Student: This site on the DNA repair protein RadC, from Alphaproteobacteria, puts greasy helical surface right beside charged side chains. How does a 69-residue minibinder cover one while accommodating the other?

The target, possibly one domain of the protein: MHELDAPDFGFGFEERPAGTKENDDHRLGHRERMRERVLNAGARSLADYQILEMLLFAAAPRGDTKPLAKNLLSTFGSLAKVLKAEPEALRKVPKVGDAVIATLKVAETLGEKLLRAEIEKKNVLGSWQALLEYCQGTMGNRGIEHFRILFLNNKNHLISDEVQQTGTVNHTAVYPREVVKRALELGATALILVHNHPSGDTTPSKADIDMTSEIMSAAAALNIRIHDHIIVGNSDCVSFKSLGLM

The starting binder: SEEEEFERWKRMMKRIGRQFIKALEQLKEKIKNTKDPKKKEKYQKMFIIVAEALVDIAKDYAEEVEKHA

Predicted complex (target, then binder):
């Protein structure tokens, strides 16, 4: 019999005779020791599986979350991919139910809000690296193509960040008239276009170039400036302006 | 109130409509005065895009006014 109790400041360890508490008591002590480690030394020393293990405490009031954390990481390949996985894909993993999925989606949203805070109420052209990190953090490592527009005011502060297409096919159609209509509804004077390539290849396609040209033409007619078009891969971004395409 | 929000929405849609009409008027002048065939074609394509947006706005406006009545 193993008698390691929860961390305490007393003396010695008591033996667990037959008929006393089982592995649940050791797991509670384990959770307390992990919490103390974070409070005393910070979370930076935790391995990715340990971060996920602790996050899952909120979804599982009892039980060992380590096997689930390791299984999620092995299934999706990284912590980032676990957090960004679709609910349907997550549910296919054994022992992943509503509580686990909800916890992971809240954690994903928290990370996105932290990234957004770095560009909030700032001239995004003057905080360009933070803007690129926001785009990468919110759109990278996703399995489907999304087209997103960052709507800016005359000080180049972010007014709104909106997905412009949720179509039923992978090829998202973006209509210039809807873009400029939305810009005027928001009072935007400038836009940044953003979309991801699920393949990770950030090379602009001919369709990307043509669509950008059409949006720029409509925007120019209404004195709305397109500052850039950013293509997001898995770990990098590419700027149309840097490529000389704008 | 709901009535105040609807009146604000109506004012916004009319302002947006005027911005589209102004853009169309400016494009019409550019088409008339431009001699370069490539620039003329560009302005004509822009005109069509802006005109289609104005039609959509007019339809949205009419539908919302009917619902609110």
């Amino acid at each position: 019999m193993h008698e390691l109790d929860a961390p305490d400041f007393g003396f010695g360890f008591e033996e667990r005779p037959a008929g006393t508490k089982e592995n649940d008591d050791h797991r509670l002590g384990h959770r307390e020791r992990m919490r103390e480690r974070v409070l005393n030394a910070g979370a930076r020393s935790l391995a990715d599986y340990q971060i996920l293990e602790m996050l899952l405490f909120a979804a599982a009031p009892r039980g060992d979350t380590k096997p689930l954390a390791k299984n999620l990481l092995s299934t999706f390949g990284s912590l980032a991919k676990v957090l960004k996985a679709e609910p349907e894909a997550l549910r296919k993993v054994p022992k992943v139910g509503d509580a686990v999925i909800a916890t992971l989606k809240v954690a994903e949203t928290l990370g996105e809000k932290l990234l957004r805070a770095e560009i909030e109420k700032k001239n995004v052209l003057g905080s360009w690296q933070a803007l690129l990190e926001y785009c990468q953090g919110t759109m990278g490592n996703r399995g489907i193509e999304h087209f997103r527009i960052l709507f800016l005011n005359n000080k180049n502060h972010l007014i709104s960040d909106e997905v412009q297409q949720t179509g039923t096919v992978n090829h998202t159609a973006v209509y210039p008239r809807e873009v400029v209509k939305r810009a005027l509804e928001l009072g935007a004077t400038a836009l940044i276009l953003v979309h991801n390539h699920p393949s990770g290849d950030t090379t602009p396609s001919k369709a990307d170039i043509d669509m950008t040209s059409e949006i720029m033409s409509a925007a120019a007619a209404l004195n709305i400036r397109i500052h850039d078009h950013i293509i997001v891969g898995n770990s990098d971004c590419v700027s149309f302006k840097s490529l000389g395409l704008m | 109130s709901e009535e105040e929000e609807f009146e604000r929405w109506k004012r916004m849609m009319k302002r947006i409509g005027r911005q589209f009409i102004k853009a169309l008027e400016q494009l019409k002048e550019k088409i008339k005065n431009t001699k370069d065939p490539k620039k003329k074609e560009k302005y004509q394509k822009m005109f069509i895009i802006v005109a289609e947006a104005l039609v959509d706005i007019a339809k949205d406006y009419a539908e919302e006014v009917e619902k609110h009545a």

Tutor: It uses two helices. Every structure and outcome here is computed rather than measured, and may be mistaken.

Student: Take binder Met12 to Lys, Gln19 to Tyr, Met46 to Thr and Ile49 to Met. The originals touch target Glu185, Leu184, Ser217 with Ala221, and Ala218, respectively. How would that variant fare?

Tutor: Likely worse than the start. No reliable bound arrangement emerges, so contacts cannot assign blame.

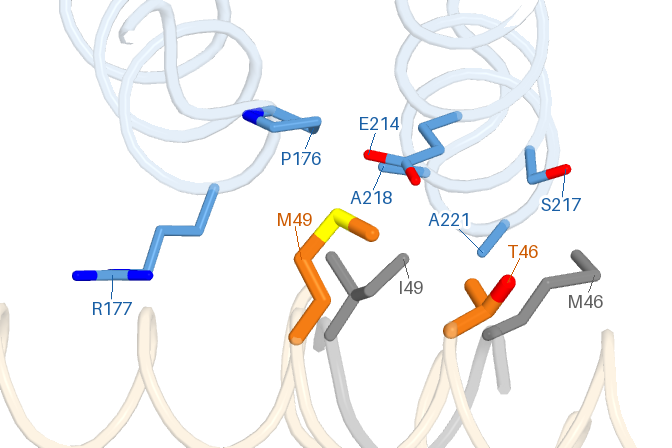
Binder Ile49 to Met and Met46 to Thr, old side chains gray and new orange, with target residues including Ser217, Ala218 and Ala221 in blue. Each close-up shows one of several predicted models, with close polar atoms joined by dashes; the text follows the consensus of the predictions, so the two can differ.

Student: With only Met12 to Lys, on the first helix against target Glu185, is binding tightened or loosened?

Tutor: Seemingly neither, as modelled. Lysine still lies against Glu185 and hydrogen-bonds to its backbone, but shows no net benefit and is not kept.

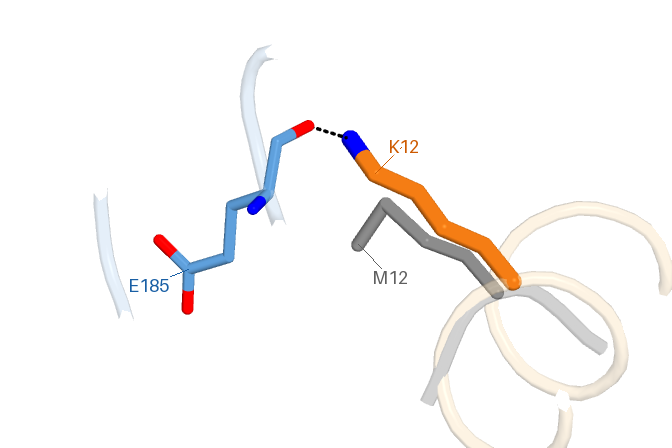
Binder Met12 to Lys beside target Glu185.

Student: On the second helix, Val50 grazes target Ala221, Ala53 touches Arg177, and Asp56 and Asp60 form salt bridges with Arg177 and Lys181. Which way do Val50 to Ile, Ala53 to Ile, Asp56 to Gly and Asp60 to Leu push binding?

Tutor: Sharply downward in the prediction, with no dependable placement. Losing both bridges is a plausible cause, and glycine may also destabilize the helix.

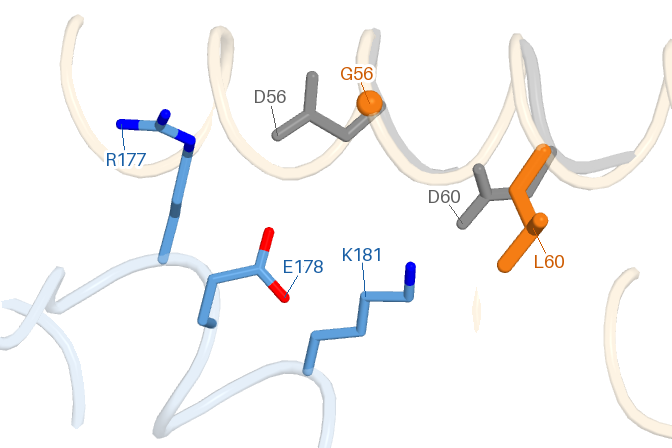
Binder Asp60 to Leu and Asp56 to Gly, overlaid on the earlier pose, near target Arg177 and Lys181.

Student: How would Ile16 to Glu, Gln19 to Arg, Phe20 to Tyr and Asp60 to Glu fare? The first three originals surround target Leu184, while Asp60 pairs with Lys181.

Tutor: Likely far worse than the start, and the docking is uncertain. Polar groups probably suit that leucine poorly, though no change is isolated.

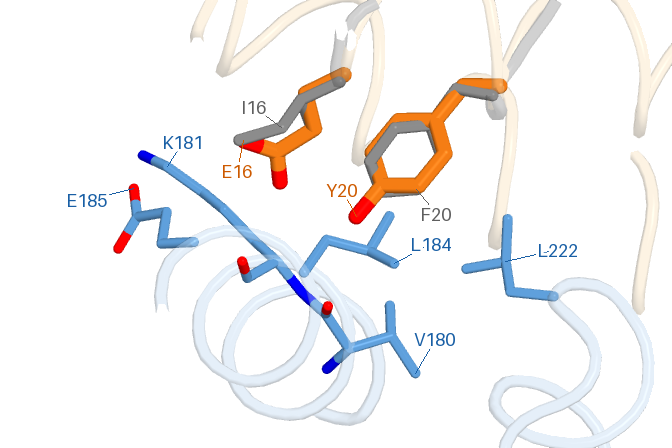
Binder Phe20 to Tyr and Ile16 to Glu, overlaid on the earlier pose, near target Leu184, Glu185 and Leu222.

Student: Binder Phe20 covers target Val180, Leu184 and Leu222. Does Phe20 to Gln tighten or loosen binding?

Tutor: It loosens it, by the look of the prediction, which settles on no clear complex. An amide presumably gives up water there without gaining hydrogen-bond partners.

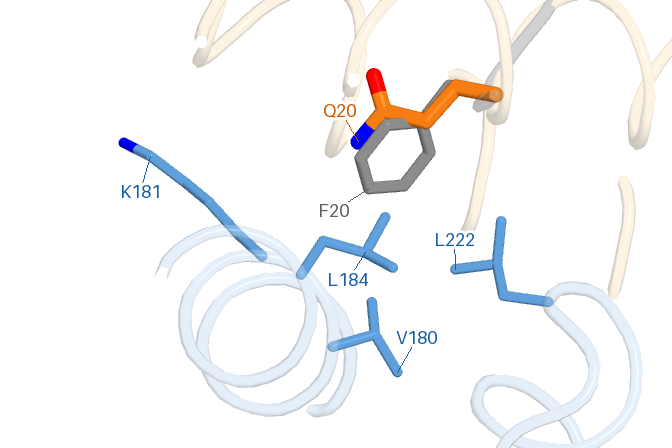
Binder Phe20 to Gln, overlaid on the earlier pose, near target Val180, Leu184 and Leu222.

Student: Binder Ile49 rests on target Ala218. In which direction does Ile49 to Ala push binding?

Tutor: Steeply downward, as computed, leaving no trustworthy pose. A lone methyl group probably cannot fill the space.

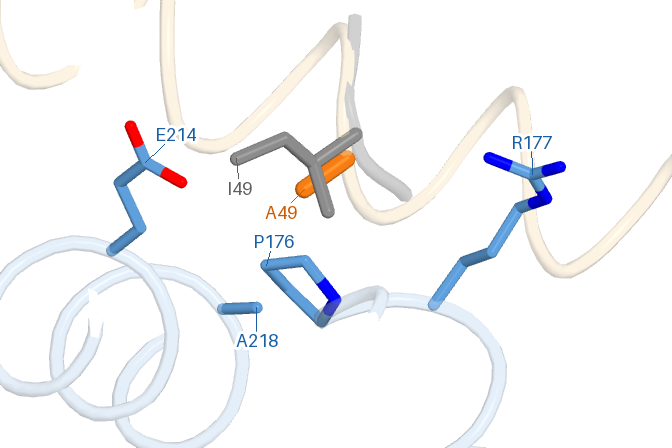
Binder Ile49 to Ala near target Pro176, Arg177, Glu214 and Ala218.

Student: Binder Met46 lies against target Ser217 and Ala221. How would Met46 to Thr fare alone?

Tutor: Likely far better than the start, making it the best design so far. Threonine keeps Ser217, binder Ile49 gains target Pro176 and Arg177, and binder Glu52 forms a salt bridge with Arg177. A shorter side chain may let the helix seat better. Those gains also accompany the neutral Met12 to Lys, however, so they cannot be the whole explanation.

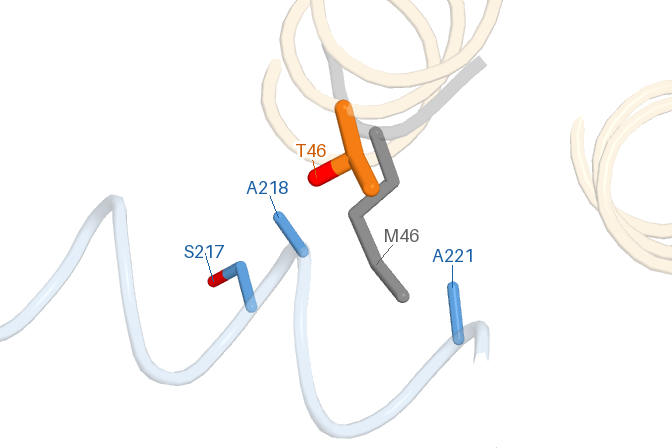
Binder Met46 to Thr near target Ser217, Ala218 and Ala221.

Student: From there, take Met12 to Arg, Ile16 to Arg, Thr46 to Met and Asp56 to Arg. The originals meet target Glu185, Leu184, Ser217 and Arg177, respectively. Tightened or loosened?

Tutor: Greatly loosened, the prediction suggests, with no convincing fit. Restoring methionine probably hurts, as may setting a positive charge against Arg177.

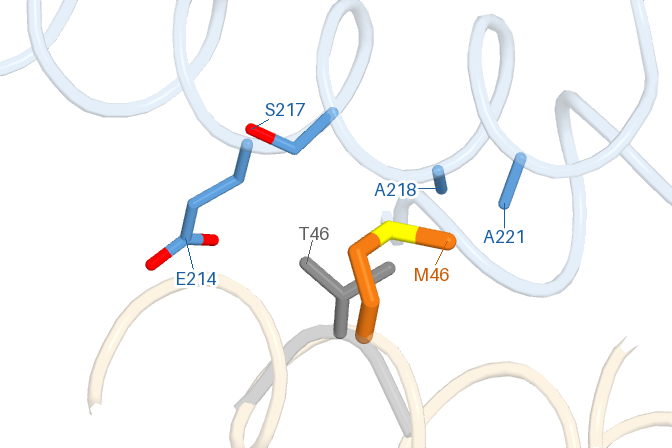
Binder Thr46 to Met, overlaid on the earlier pose, near target Ser217 and Ala221.

Student: Binder Arg15 only brushes target Leu184. Where does Arg15 to Lys push binding?

Tutor: Nowhere; predicted binding stays put. Lysine makes no lasting contact, suggesting a peripheral position, and arginine remains.

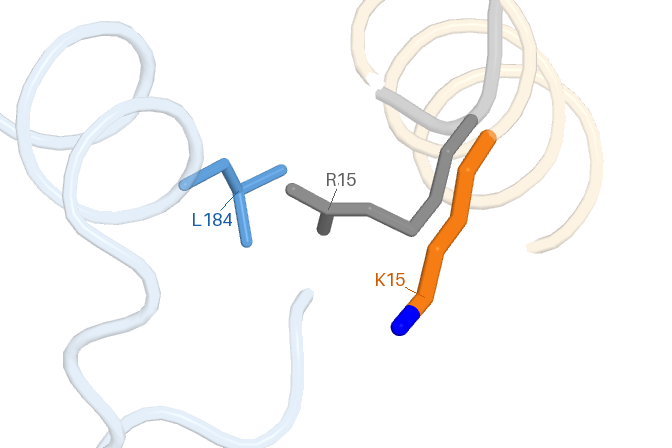
Binder Arg15 to Lys near target Leu184.

Student: Binder Ala53 sits against target Arg177. How would Ala53 to Val fare?

Tutor: Likely far worse than the best design so far. Valine adds target Lys181, but binder Met12 and Ile16 lose Glu185, and Gln19 loses Leu184. With these neighbours, extra bulk may displace the first helix.

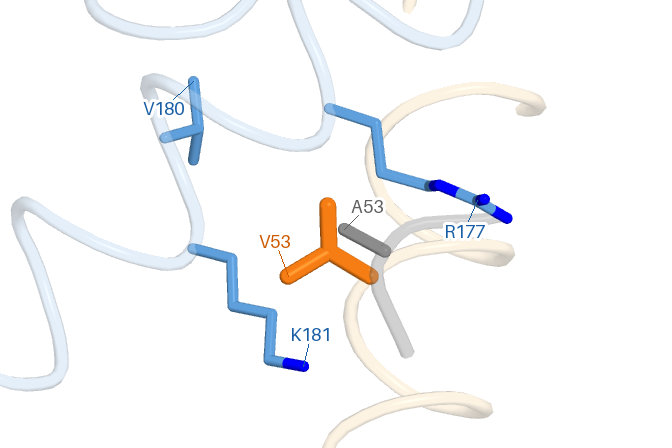
Binder Ala53 to Val near target Arg177, Val180 and Lys181.

Student: And with Ala53 to Leu at that same contact, is binding tightened or loosened?

Tutor: Much loosened, as modelled. Leucine reaches target Arg177, Val180 and Lys181, while binder Phe20 loses the latter two. The side chains seem to compete for room.

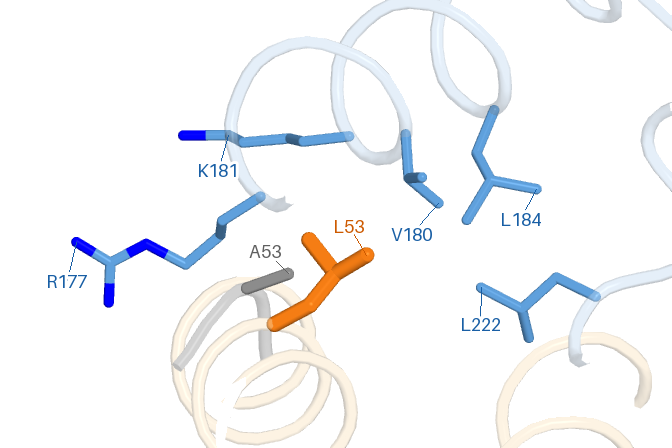
Binder Ala53 to Leu near target Arg177, Val180 and Lys181.

Student: Consider Met12 to Leu, Phe20 to Leu, Thr46 to Ala and Ala53 to Val. On the target, Met12 touches Glu185; Phe20 spans Val180, Lys181, Leu184 and Leu222; Thr46 meets Ser217; and Ala53 meets Arg177. Which way does binding move?

Tutor: Upward, by prediction, so all four enter the best design so far. Leu20 keeps target Leu184 and Leu222, while Val53 covers Arg177, Val180 and Lys181. Ala46 retains Ser217, Leu12 skims Glu185, and binder Ile49 and Val50 gain Ala218. Shrinking position 20 may make room for the valine that hurts alone, but no single change can be credited.

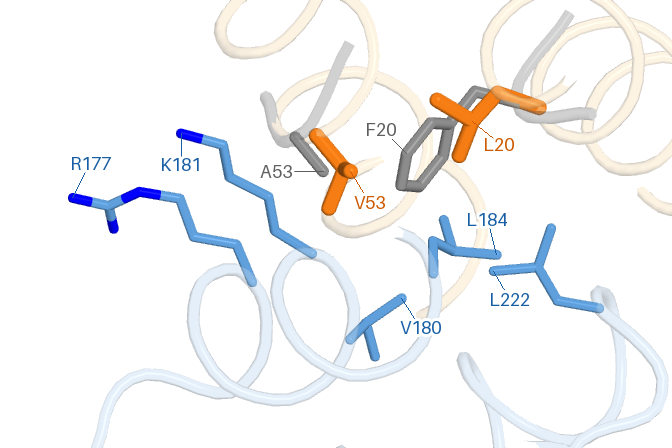
Binder Phe20 to Leu and Ala53 to Val near target Val180, Lys181, Leu184 and Leu222.

Student: Now binder Ile16 touches target Leu184 and Glu185, Val50 touches Ala218, and both aspartates hold their bridges. How would Ile16 to Met, Val50 to Phe, Asp56 to Ser and Asp60 to Asn fare?

Tutor: Likely far worse. Methionine keeps the same partners and phenylalanine adds target Val180, Ala221 and Leu222, but binder Leu20 and Ala23 lose Leu222, and both bridges vanish. Crowding, lost charge pairing or both could be responsible.

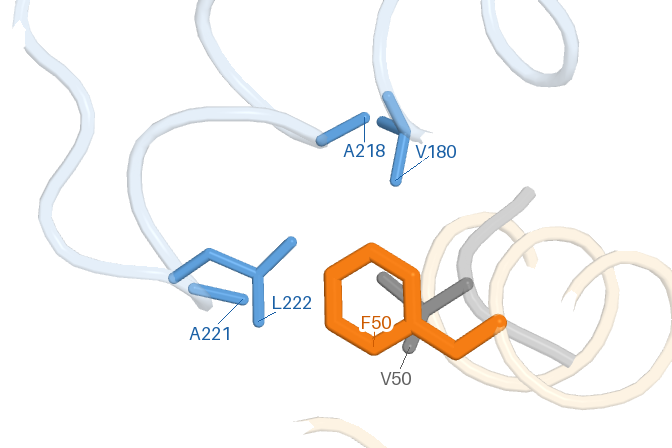
Binder Val50 to Phe near target Val180, Ala218, Ala221 and Leu222.

Student: Binder Leu12 hardly reaches target Glu185. Does Leu12 to Lys tighten or loosen binding?

Tutor: Seemingly neither, in the model, so leucine stays. Lysine again hydrogen-bonds to the Glu185 backbone, perhaps offset by binder Ile16 losing that residue.

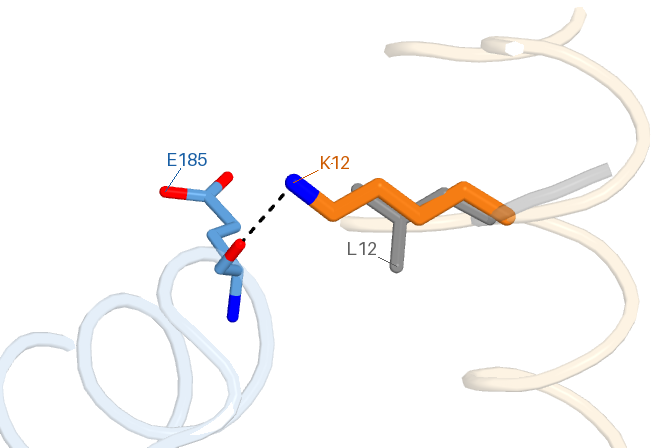
Binder Leu12 to Lys beside target Glu185.

Student: Binder Ala23 nestles against target Ala221 and Leu222. In which direction does Ala23 to Val push binding?

Tutor: Downward, as computed. Valine keeps both partners, but binder Ile16 loses target Glu185 and Val50 loses Ala218. The larger side chain may act as a wedge.

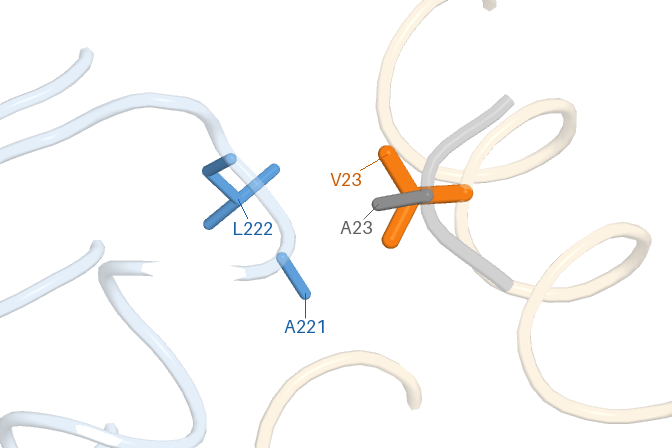
Binder Ala23 to Val against target Ala221 and Leu222.

Student: The binder's terminal Ala69 has no stable target contact. How would Ala69 to Gln fare?

Tutor: Likely on par, and it is not kept. Glutamine finds no partner either, presumably being too distant.

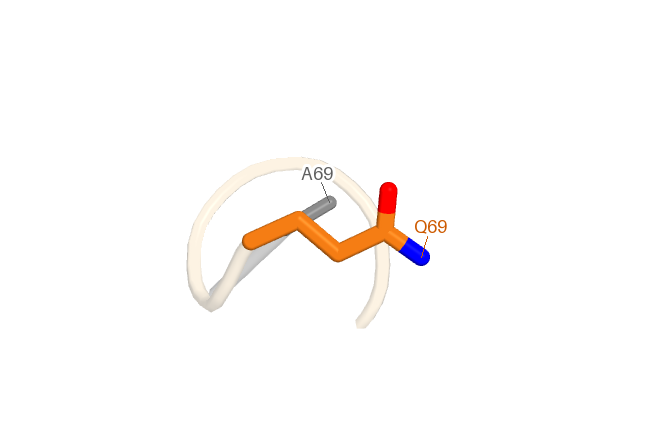
Binder Ala69 to Gln, with no target residue close enough to draw.

Student: Binder Gln19 skims target Leu184 and Leu222, Leu20 presses on both, Val53 covers Arg177, Val180 and Lys181, and Asp60 pairs with Lys181. Do Gln19 to Leu, Leu20 to Trp, Val53 to Asp and Asp60 to Gln tighten or loosen binding?

Tutor: They are expected to loosen it greatly, and no credible complex appears. An oversized ring, a charge against Val180 and a lost bridge are all suspects.

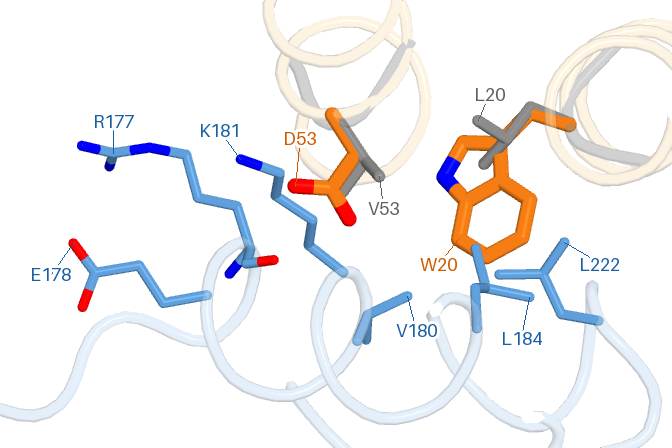
Binder Val53 to Asp and Leu20 to Trp, overlaid on the earlier pose, near target Arg177, Val180 and Leu184.

Student: Binder Lys28, on the first helix, makes no persistent target contact. Where does Lys28 to Arg push binding?

Tutor: Nowhere, by prediction. Arginine keeps the charge and also leaves the target alone, which probably explains it.

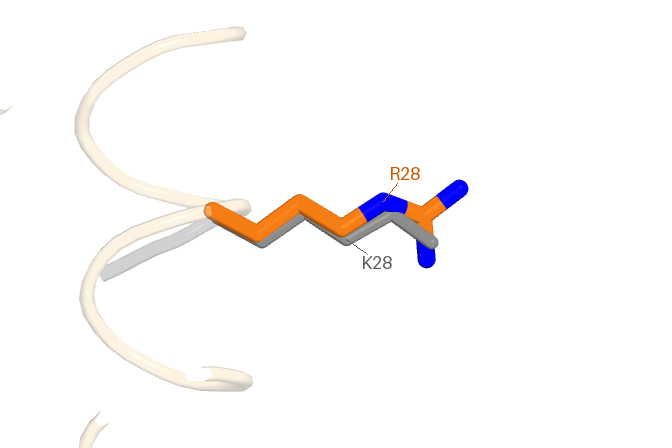
Binder Lys28 to Arg, with no target residue near enough to show.

Student: Which design comes out best overall?

Tutor: The one carrying Met12 to Leu, Phe20 to Leu, Met46 to Ala and Ala53 to Val. It is predicted to bind far better than the start, with a confidently modelled interface.

Its sequence: SEEEEFERWKRLMKRIGRQLIKALEQLKEKIKNTKDPKKKEKYQKAFIIVAEVLVDIAKDYAEEVEKHA

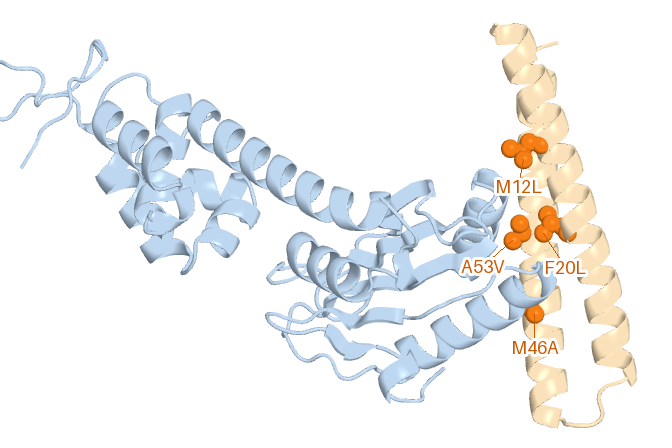
The final complex, target pale blue and binder pale orange, with side chains that differ from the start as orange spheres.

Student: So what does this target want from a binder?

Tutor: The predictions favor a nonpolar centre of carefully matched sizes. Binder Ile16 and Leu20 cover target Leu184, a small Ala23 fits against Ala221 and Leu222, and Ile49 spans Pro176, Arg177, Glu214 and Ala218. Position 46 does best with a short side chain against target Ser217. Positions 20 and 53 seem best chosen together: phenylalanine with alanine, or leucine with valine.

Alongside, they favor binder Asp56 and Asp60 facing target Arg177 and Lys181, although those aspartates only ever change in groups. Positions 12, 15, 28 and 69 tolerate the single changes tried. The predictions argue against polar groups on the greasy patch, trimming Ile49 to alanine, and adding bulk at 23 or 53 without making room.